Designing a minibinder for RNA polymerase subunit Rpo4

The target is DNA-directed RNA polymerase subunit Rpo4 from the TACK group.

Target sequence: MMDLAERGPQNRRALTLAEVKALVFDRWSSSVESLTLDQRRLLIYLSKFTKVSDPKRAREAVEELMNRFKLKEEHAVMIVNILPEDEEELRAYLFKDYPLLSQQDYKEMLNLLKSLRE

Starting binder: GKLTIIVILLDANGNVLSVLEFDDFESLYEAIKEDPILSKAFKALLNGDDDDDDDDDDDLRLFIIVFDDDDDDDLVYVKPAVKGGNPPFVSVVN

Here is the predicted structure of the unmutated complex.
Amino acid sequence: MMDLAERGPQNRRALTLAEVKALVFDRWSSSVESLTLDQRRLLIYLSKFTKVSDPKRAREAVEELMNRFKLKEEHAVMIVNILPEDEEELRAYLFKDYPLLSQQDYKEMLNLLKSLRE
Amino acid sequence: GKLTIIVILLDANGNVLSVLEFDDFESLYEAIKEDPILSKAFKALLNGDDDDDDDDDDDLRLFIIVFDDDDDDDLVYVKPAVKGGNPPFVSVVN
């Protein structure tokens, strides 16, 4: 499909860690014994710090954040990847770019994020 | 062949600031030129061994992942925190 809105001006796409983990594990599943030290460090990082492990579920959450709160994709992806635990942390990531978000918006956003926790 | 380049940018605390996918090195280079945070993070890579003890490099961390369908050697580069890196899992090993 010809996706006319595929990427921004830099021809880039924001990914969730779940999507990266899926790509990397799929790519290297047949070569685990020959991985370099840095490849192993990446696998260990992704295994420990990917908080929403299902890539479809993570992407759906990104889309919900974008639709409900008008976040740009890069900020929604950041929030799903970090998965802030409280309103103070969440506000710290978003207040500069989203000064019009209300306390109710933050509460609703945090409830969505809590539903993603595994 | 097709390239897939993934950049994971972390702050000093290990928080994931950005995860970006690019189709080629030209697109990555253009993003680096236009984004001061990416430019700062890639500074050592762009300058080679022309390094000093500039504290700005210590605040950001990178994983750079390159998949090349024409080459069997996928690449990962990890820019650790100063003095032994600091993804939390590394300290458990040693």

All structures and outcomes here were computed, and none was measured in an experiment.

The first candidate changed the binder's phenylalanine 63 to glutamine, valine 76 to leucine and proline 80 to asparagine, for a large predicted loss. Phe63, on the third strand, had rested against the target's helical Leu42 and Tyr45, whereas glutamine only grazed Leu42. On the fourth strand, Leu76 kept the target's Asp38 and Leu42 but lost Trp28 and Gln39. Position 80 made no lasting contact either way. Thinner hydrophobic packing probably explains the result.

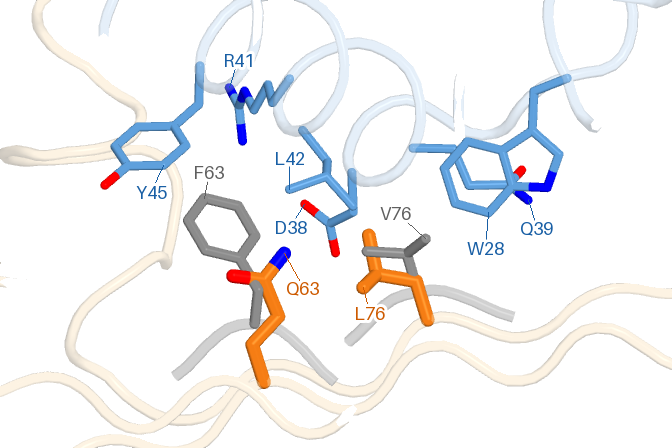
Valine 76 to leucine and phenylalanine 63 to glutamine near the target's Trp28, Leu42 and Tyr45, with old side chains gray, new ones orange and target residues blue. Only one of the repeated predictions is pictured each time, with dashes for its possible hydrogen bonds; some don't hold up in repeat predictions, and the text doesn't count them.

Changing valine 16 to aspartate, in a binder loop, brought a large predicted loss on its own. Valine had nestled against the target's Leu17 and Asn81, while aspartate merely brushed Met78. A charge is likely costly in this partly greasy spot.

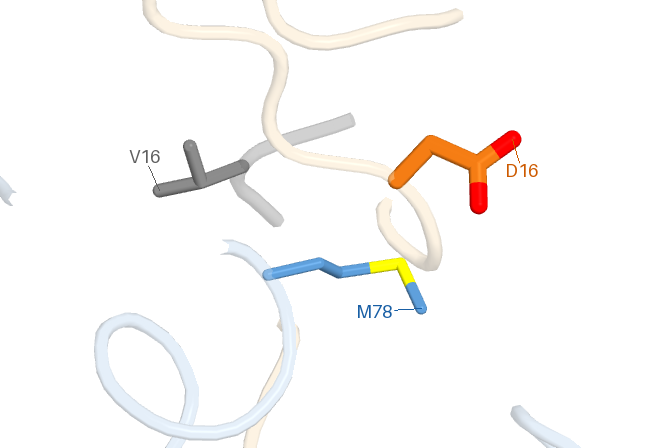
Valine 16 to aspartate near the target's Met78, with the old binder laid onto the new pose.

Aspartate 23 to tryptophan, alanine 31 to tryptophan and proline 80 to tyrosine left the prediction about level. Trp23 traded a salt bridge with the target's Arg7 for contact with Asn11, Arg12 and Arg13. Trp31 leaned on the target's Arg12, and Tyr80 made a backbone hydrogen bond to its Asp38. Losses at the target's Arg27 and Trp28 may have offset these additions, and the starting binder remained the working design.

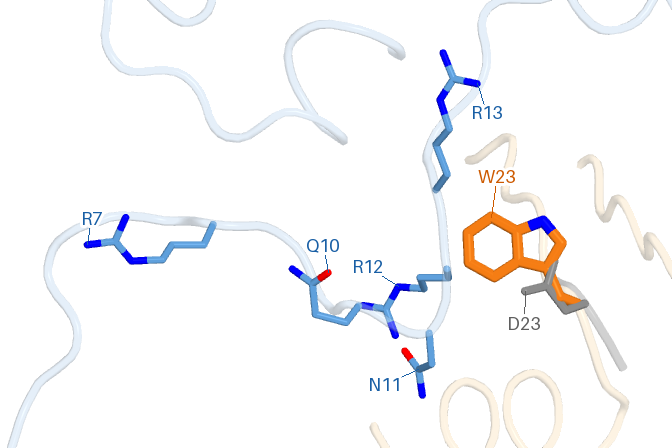
Aspartate 23 to tryptophan beside the target's Arg7, Asn11, Arg12 and Arg13.

Next came asparagine 15 to aspartate, phenylalanine 22 to alanine and glutamate 34 to aspartate, and with them a large predicted loss. The binder gave up hydrogen bonds from Asn15 to the target's Tyr93 and from Glu34 to its Gln10. Alanine also could not reach the target's Arg12, whose long side chain had supported the Phe22 ring. Any of these could have mattered.

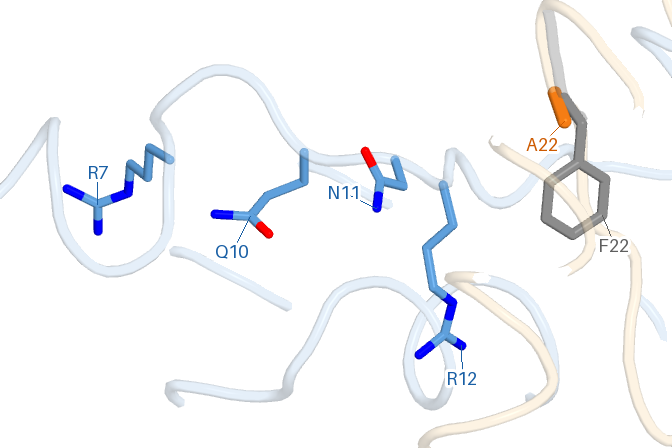
Phenylalanine 22 to alanine near the target's Asn11 and Arg12.

Valine 19 to glutamate, phenylalanine 63 to lysine and phenylalanine 89 to leucine also produced a large predicted loss, and the binder could not be placed reliably. Val19, on the second strand, had paired backbones with the target's Leu15 and touched its side chain, while Phe89 had lain against the target's Arg41. Putting charges at the hydrophobic contacts of positions 19 and 63 is a plausible cause.

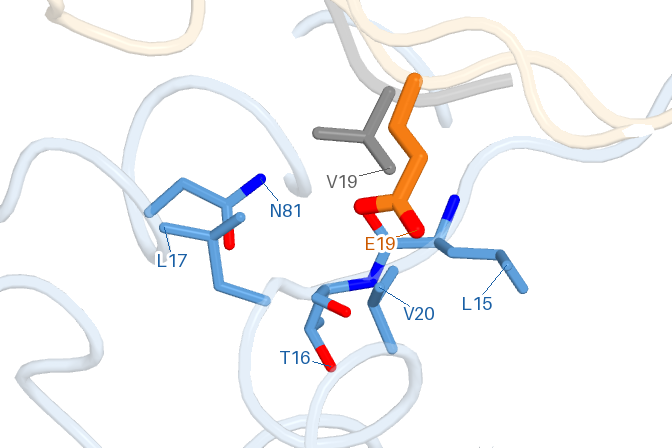
Valine 19 to glutamate near the target's Leu15 and Leu17, with the variant laid onto the earlier pose.

Valine 16 to proline gave a predicted gain. Proline kept the target's Leu17 and Asn81 and added Ile82, while elsewhere the binder's Leu20 reached the target's Glu74 and Phe63 reached its Arg41. The compact, nonpolar ring seems to suit the spot where aspartate fared badly, and it may also stiffen the loop. This became the working design.

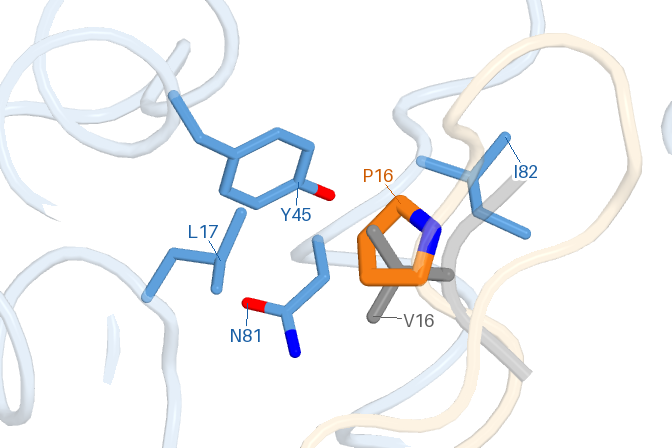
Valine 16 to proline among the target's Leu17, Asn81 and Ile82.

Returning proline 16 to valine, along with valine 76 to threonine and serine 91 to alanine, led to a predicted loss. The binder shifted, and position 16 let go of the target's Ile82. Threonine, similar to valine in shape but more polar, held none of Val76's contacts, and the previously idle position 91 now met the target's Asp38 and Leu42. Losing proline probably contributed, and threonine may have too.

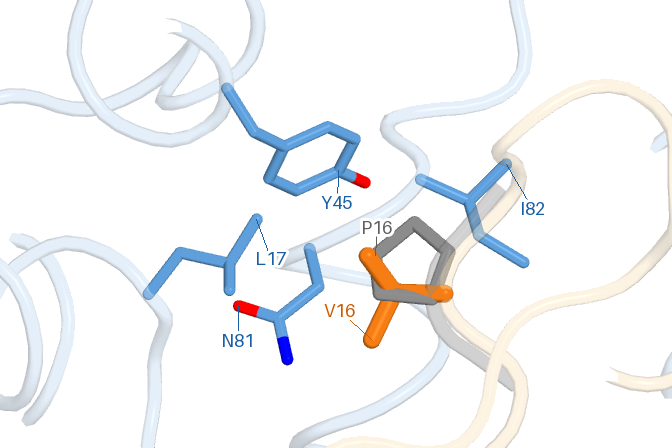
Proline 16 to valine near the target's Leu17, Asn81 and Ile82.

With glycine 14 to isoleucine, valine 19 to phenylalanine and aspartate 69 to glutamate, the predicted loss was large, and no dependable binding arrangement emerged. Gly14 had made a backbone hydrogen bond to the target's Tyr45, and Asp69 a salt bridge to its Arg27. Isoleucine may have strained the glycine's loop, or phenylalanine may have crowded the strand pairing at the target's Leu15.

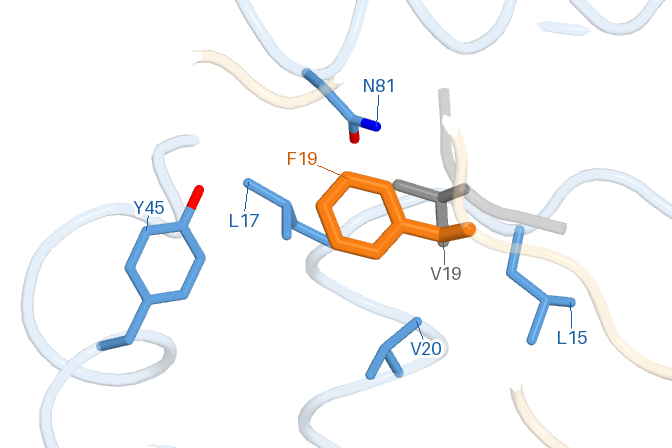
Valine 19 to phenylalanine near the target's Leu15, Leu17 and Val20.

Leucine 20 to valine, phenylalanine 67 to leucine and aspartate 68 to serine made little predicted difference and were not kept. Val20 retained the target's Arg12 but lost Ala14 and Glu74. Leu67, on the third strand, exchanged the target's Val24 and Trp28 for Leu23 while staying against Arg27. Ser68 preserved the hydrogen bond to that arginine, as suits a bond made through the backbone.

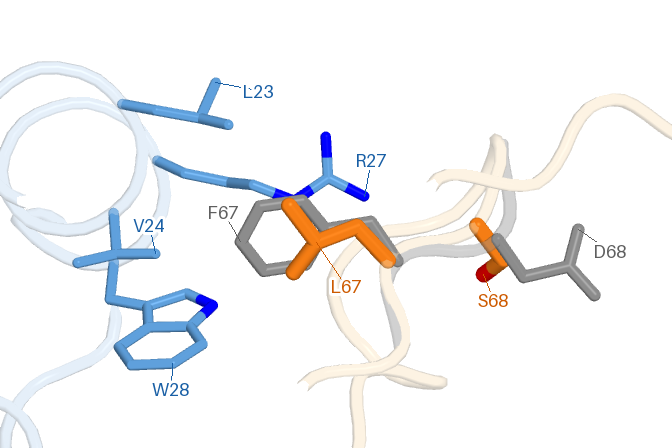
Phenylalanine 67 to leucine and aspartate 68 to serine near the target's Leu23, Val24, Arg27 and Trp28.

The candidate with isoleucine 6 to glutamate, glutamate 21 to proline and asparagine 86 to glycine showed a large predicted loss and had no trustworthy placement. Ile6 and Glu21 had both touched the target's Leu15, and Asn86 had hydrogen-bonded to its Arg41. Glu21 had also paired backbones with the target's Arg13. Proline lacks the amide hydrogen used in such pairing, so it may have broken the strand edge, though a charge at position 6 is also suspect.

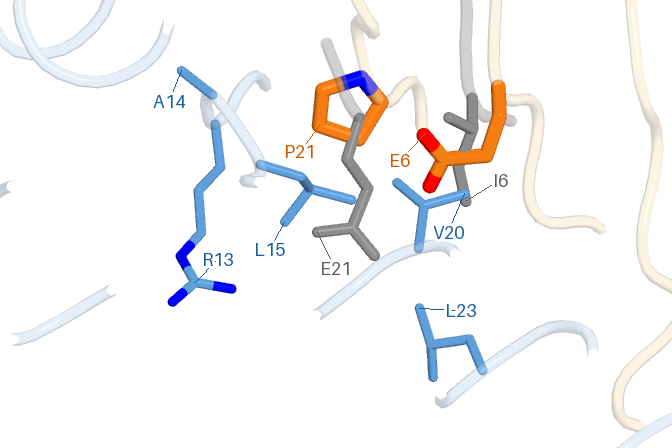
Glutamate 21 to proline and isoleucine 6 to glutamate near the target's Arg13 and Leu15, with the variant laid onto the earlier pose.

Serine 27 to aspartate, in the binder's first helix, left the prediction essentially unchanged. Aspartate sat more firmly against the target's Asn11, which serine had only skimmed, but the working design kept serine.

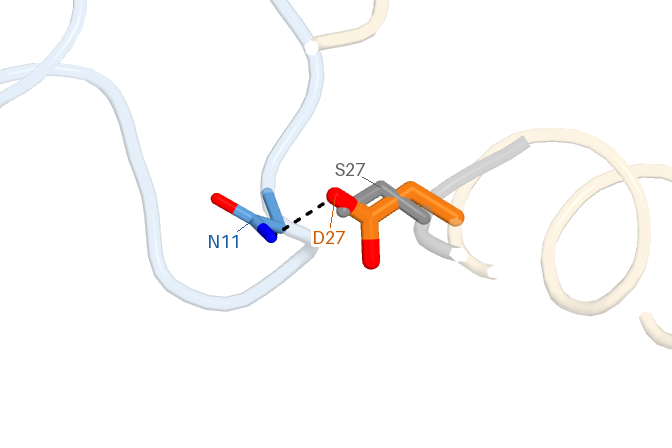
Serine 27 to aspartate beside the target's Asn11.

Phenylalanine 67 to valine, asparagine 86 to glutamine and valine 92 to serine were likewise neutral in the prediction and were set aside. Val67 touched only the target's Arg27, Gln86 dropped the hydrogen bond to its Arg41, and position 92 stayed clear of the interface. The binder's Asp69 lost its salt bridge, while Asp35 gained one with the target's Arg12. An aromatic ring at position 67 appeared dispensable.

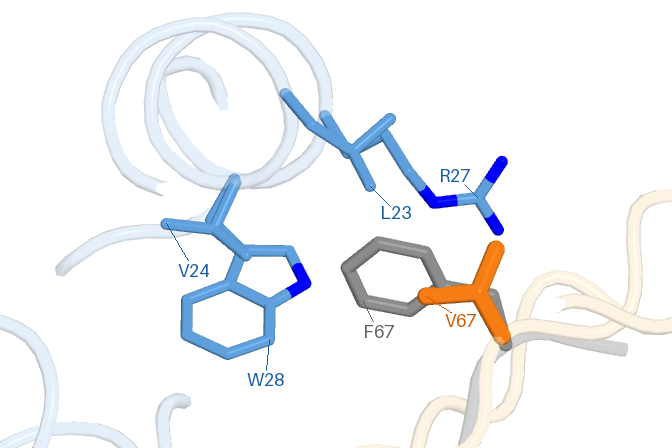
Phenylalanine 67 to valine near the target's Val24, Arg27 and Trp28.

A predicted gain followed from leucine 10 to valine, aspartate 35 to methionine and phenylalanine 67 to leucine. Val10, on the first strand, kept the contact with the target's Tyr45. Met35 lightly touched the target's Arg12 and Glu74, where aspartate had made no lasting contact, and Leu67 again settled against its Leu23 and Arg27. The binder's Val78 also gained a backbone hydrogen bond to the target's Asp38. These modest changes do not single out a cause, and all three replacements entered the working design.

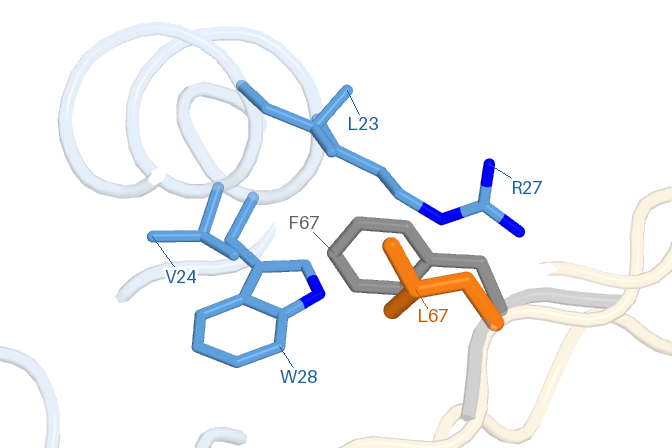
Phenylalanine 67 to leucine near the target's Leu23, Val24, Arg27 and Trp28.

Proline 36 to alanine, valine 78 to isoleucine and serine 91 to glutamate yielded no clear predicted change and were not adopted. Positions 36 and 91 stayed off the interface. Ile78 lay against the target's Asp38 and Arg41 much as valine had, though without the backbone hydrogen bond.

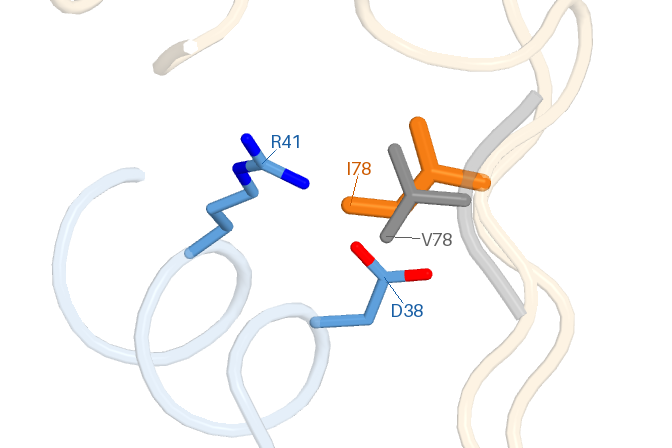
Valine 78 to isoleucine beside the target's Asp38 and Arg41.

Serine 27 to aspartate, tried on the updated working design, again left the prediction flat. Both residues touched the target's Asn11, and added contacts from the binder's Glu21 and Asp23 to the target's Arg13 brought no evident benefit. Serine stayed.

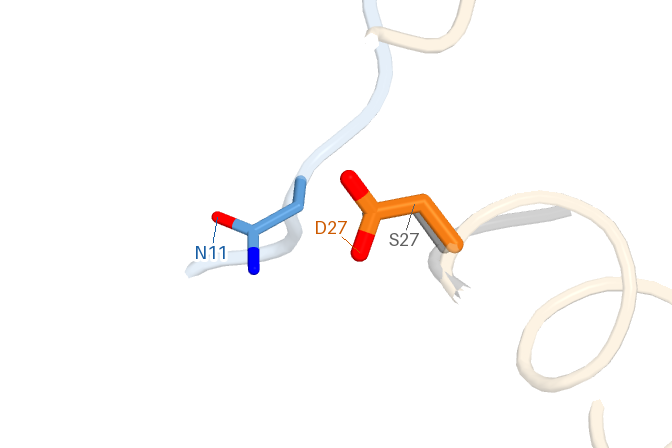
Serine 27 to aspartate next to the target's Asn11.

Isoleucine 6 to leucine, valine 19 to glutamate and leucine 20 to aspartate caused a large predicted loss. Glu19 kept the backbone pairing and hydrogen-bonded to the target's Asn81, and Asp20 formed a salt bridge with its Arg12. However, Leu6 and Glu19 no longer pressed against the target's Leu15, and Asp20 lost its Ala14 and Glu74. The new polar bonds apparently could not repay the missing nonpolar contact.

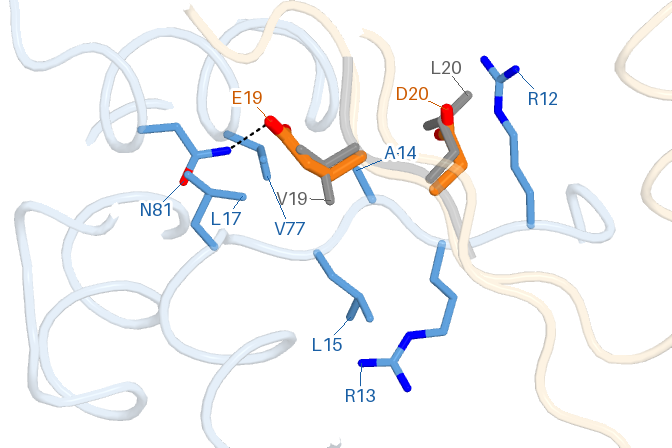
Valine 19 to glutamate and leucine 20 to aspartate near the target's Arg12, Leu15, Leu17 and Asn81.

Leucine 17 to valine, phenylalanine 22 to methionine and glutamate 34 to tyrosine resulted in a predicted loss. Position 17 remained a glancing contact, and Met22 still met the target's Arg12, but Tyr34 could not replace glutamate's salt bridge to that arginine. The binder's Pro16 and Leu20 also lost contacts, so the damage may have been shared.

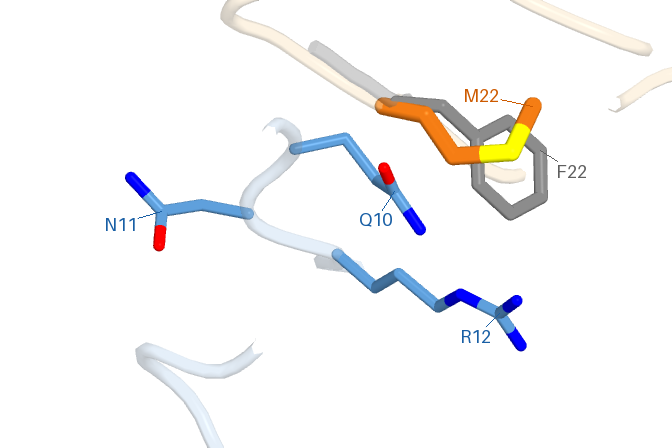
Phenylalanine 22 to methionine near the target's Gln10, Asn11 and Arg12.

The best design overall carried leucine 10 to valine, valine 16 to proline, aspartate 35 to methionine and phenylalanine 67 to leucine. It was a predicted gain over the start, with a confidently modelled interface.

Final binder: GKLTIIVILVDANGNPLSVLEFDDFESLYEAIKEMPILSKAFKALLNGDDDDDDDDDDDLRLFIIVLDDDDDDDLVYVKPAVKGGNPPFVSVVN

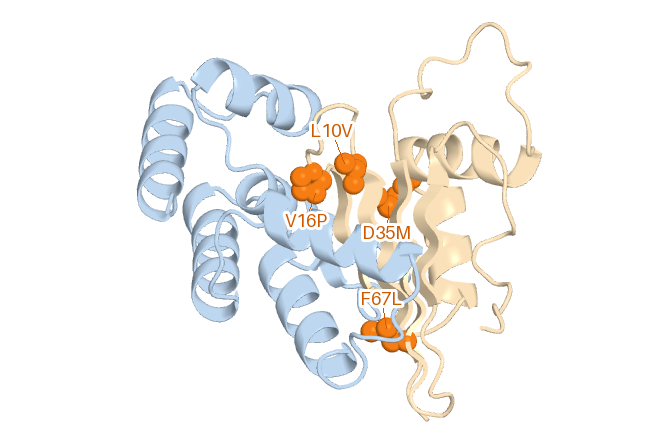
The final complex, with the target pale blue, the binder pale orange and side chains that differ from the start as orange spheres.

For this target, the predictions favor a binder strand paired with its Arg13 and Leu15 through positions 21 and 19, with Ile6 and Val19 covering Leu15. They favor proline at binder position 16, against the target's Leu17, Asn81 and Ile82, and disfavor aspartate there. These are the clearest preferences, since both were tested alone.

Evidence from combined replacements supports keeping the binder's Phe63 and Val76 over the target's Leu42, Phe22 and Glu34 beside its Arg12, and a nonpolar residue at position 20. Binder positions 27, 67 and 78 appear more forgiving. The predictions argue against charges at hydrophobic contacts, bulk at positions 14 and 19, and proline in the paired strand.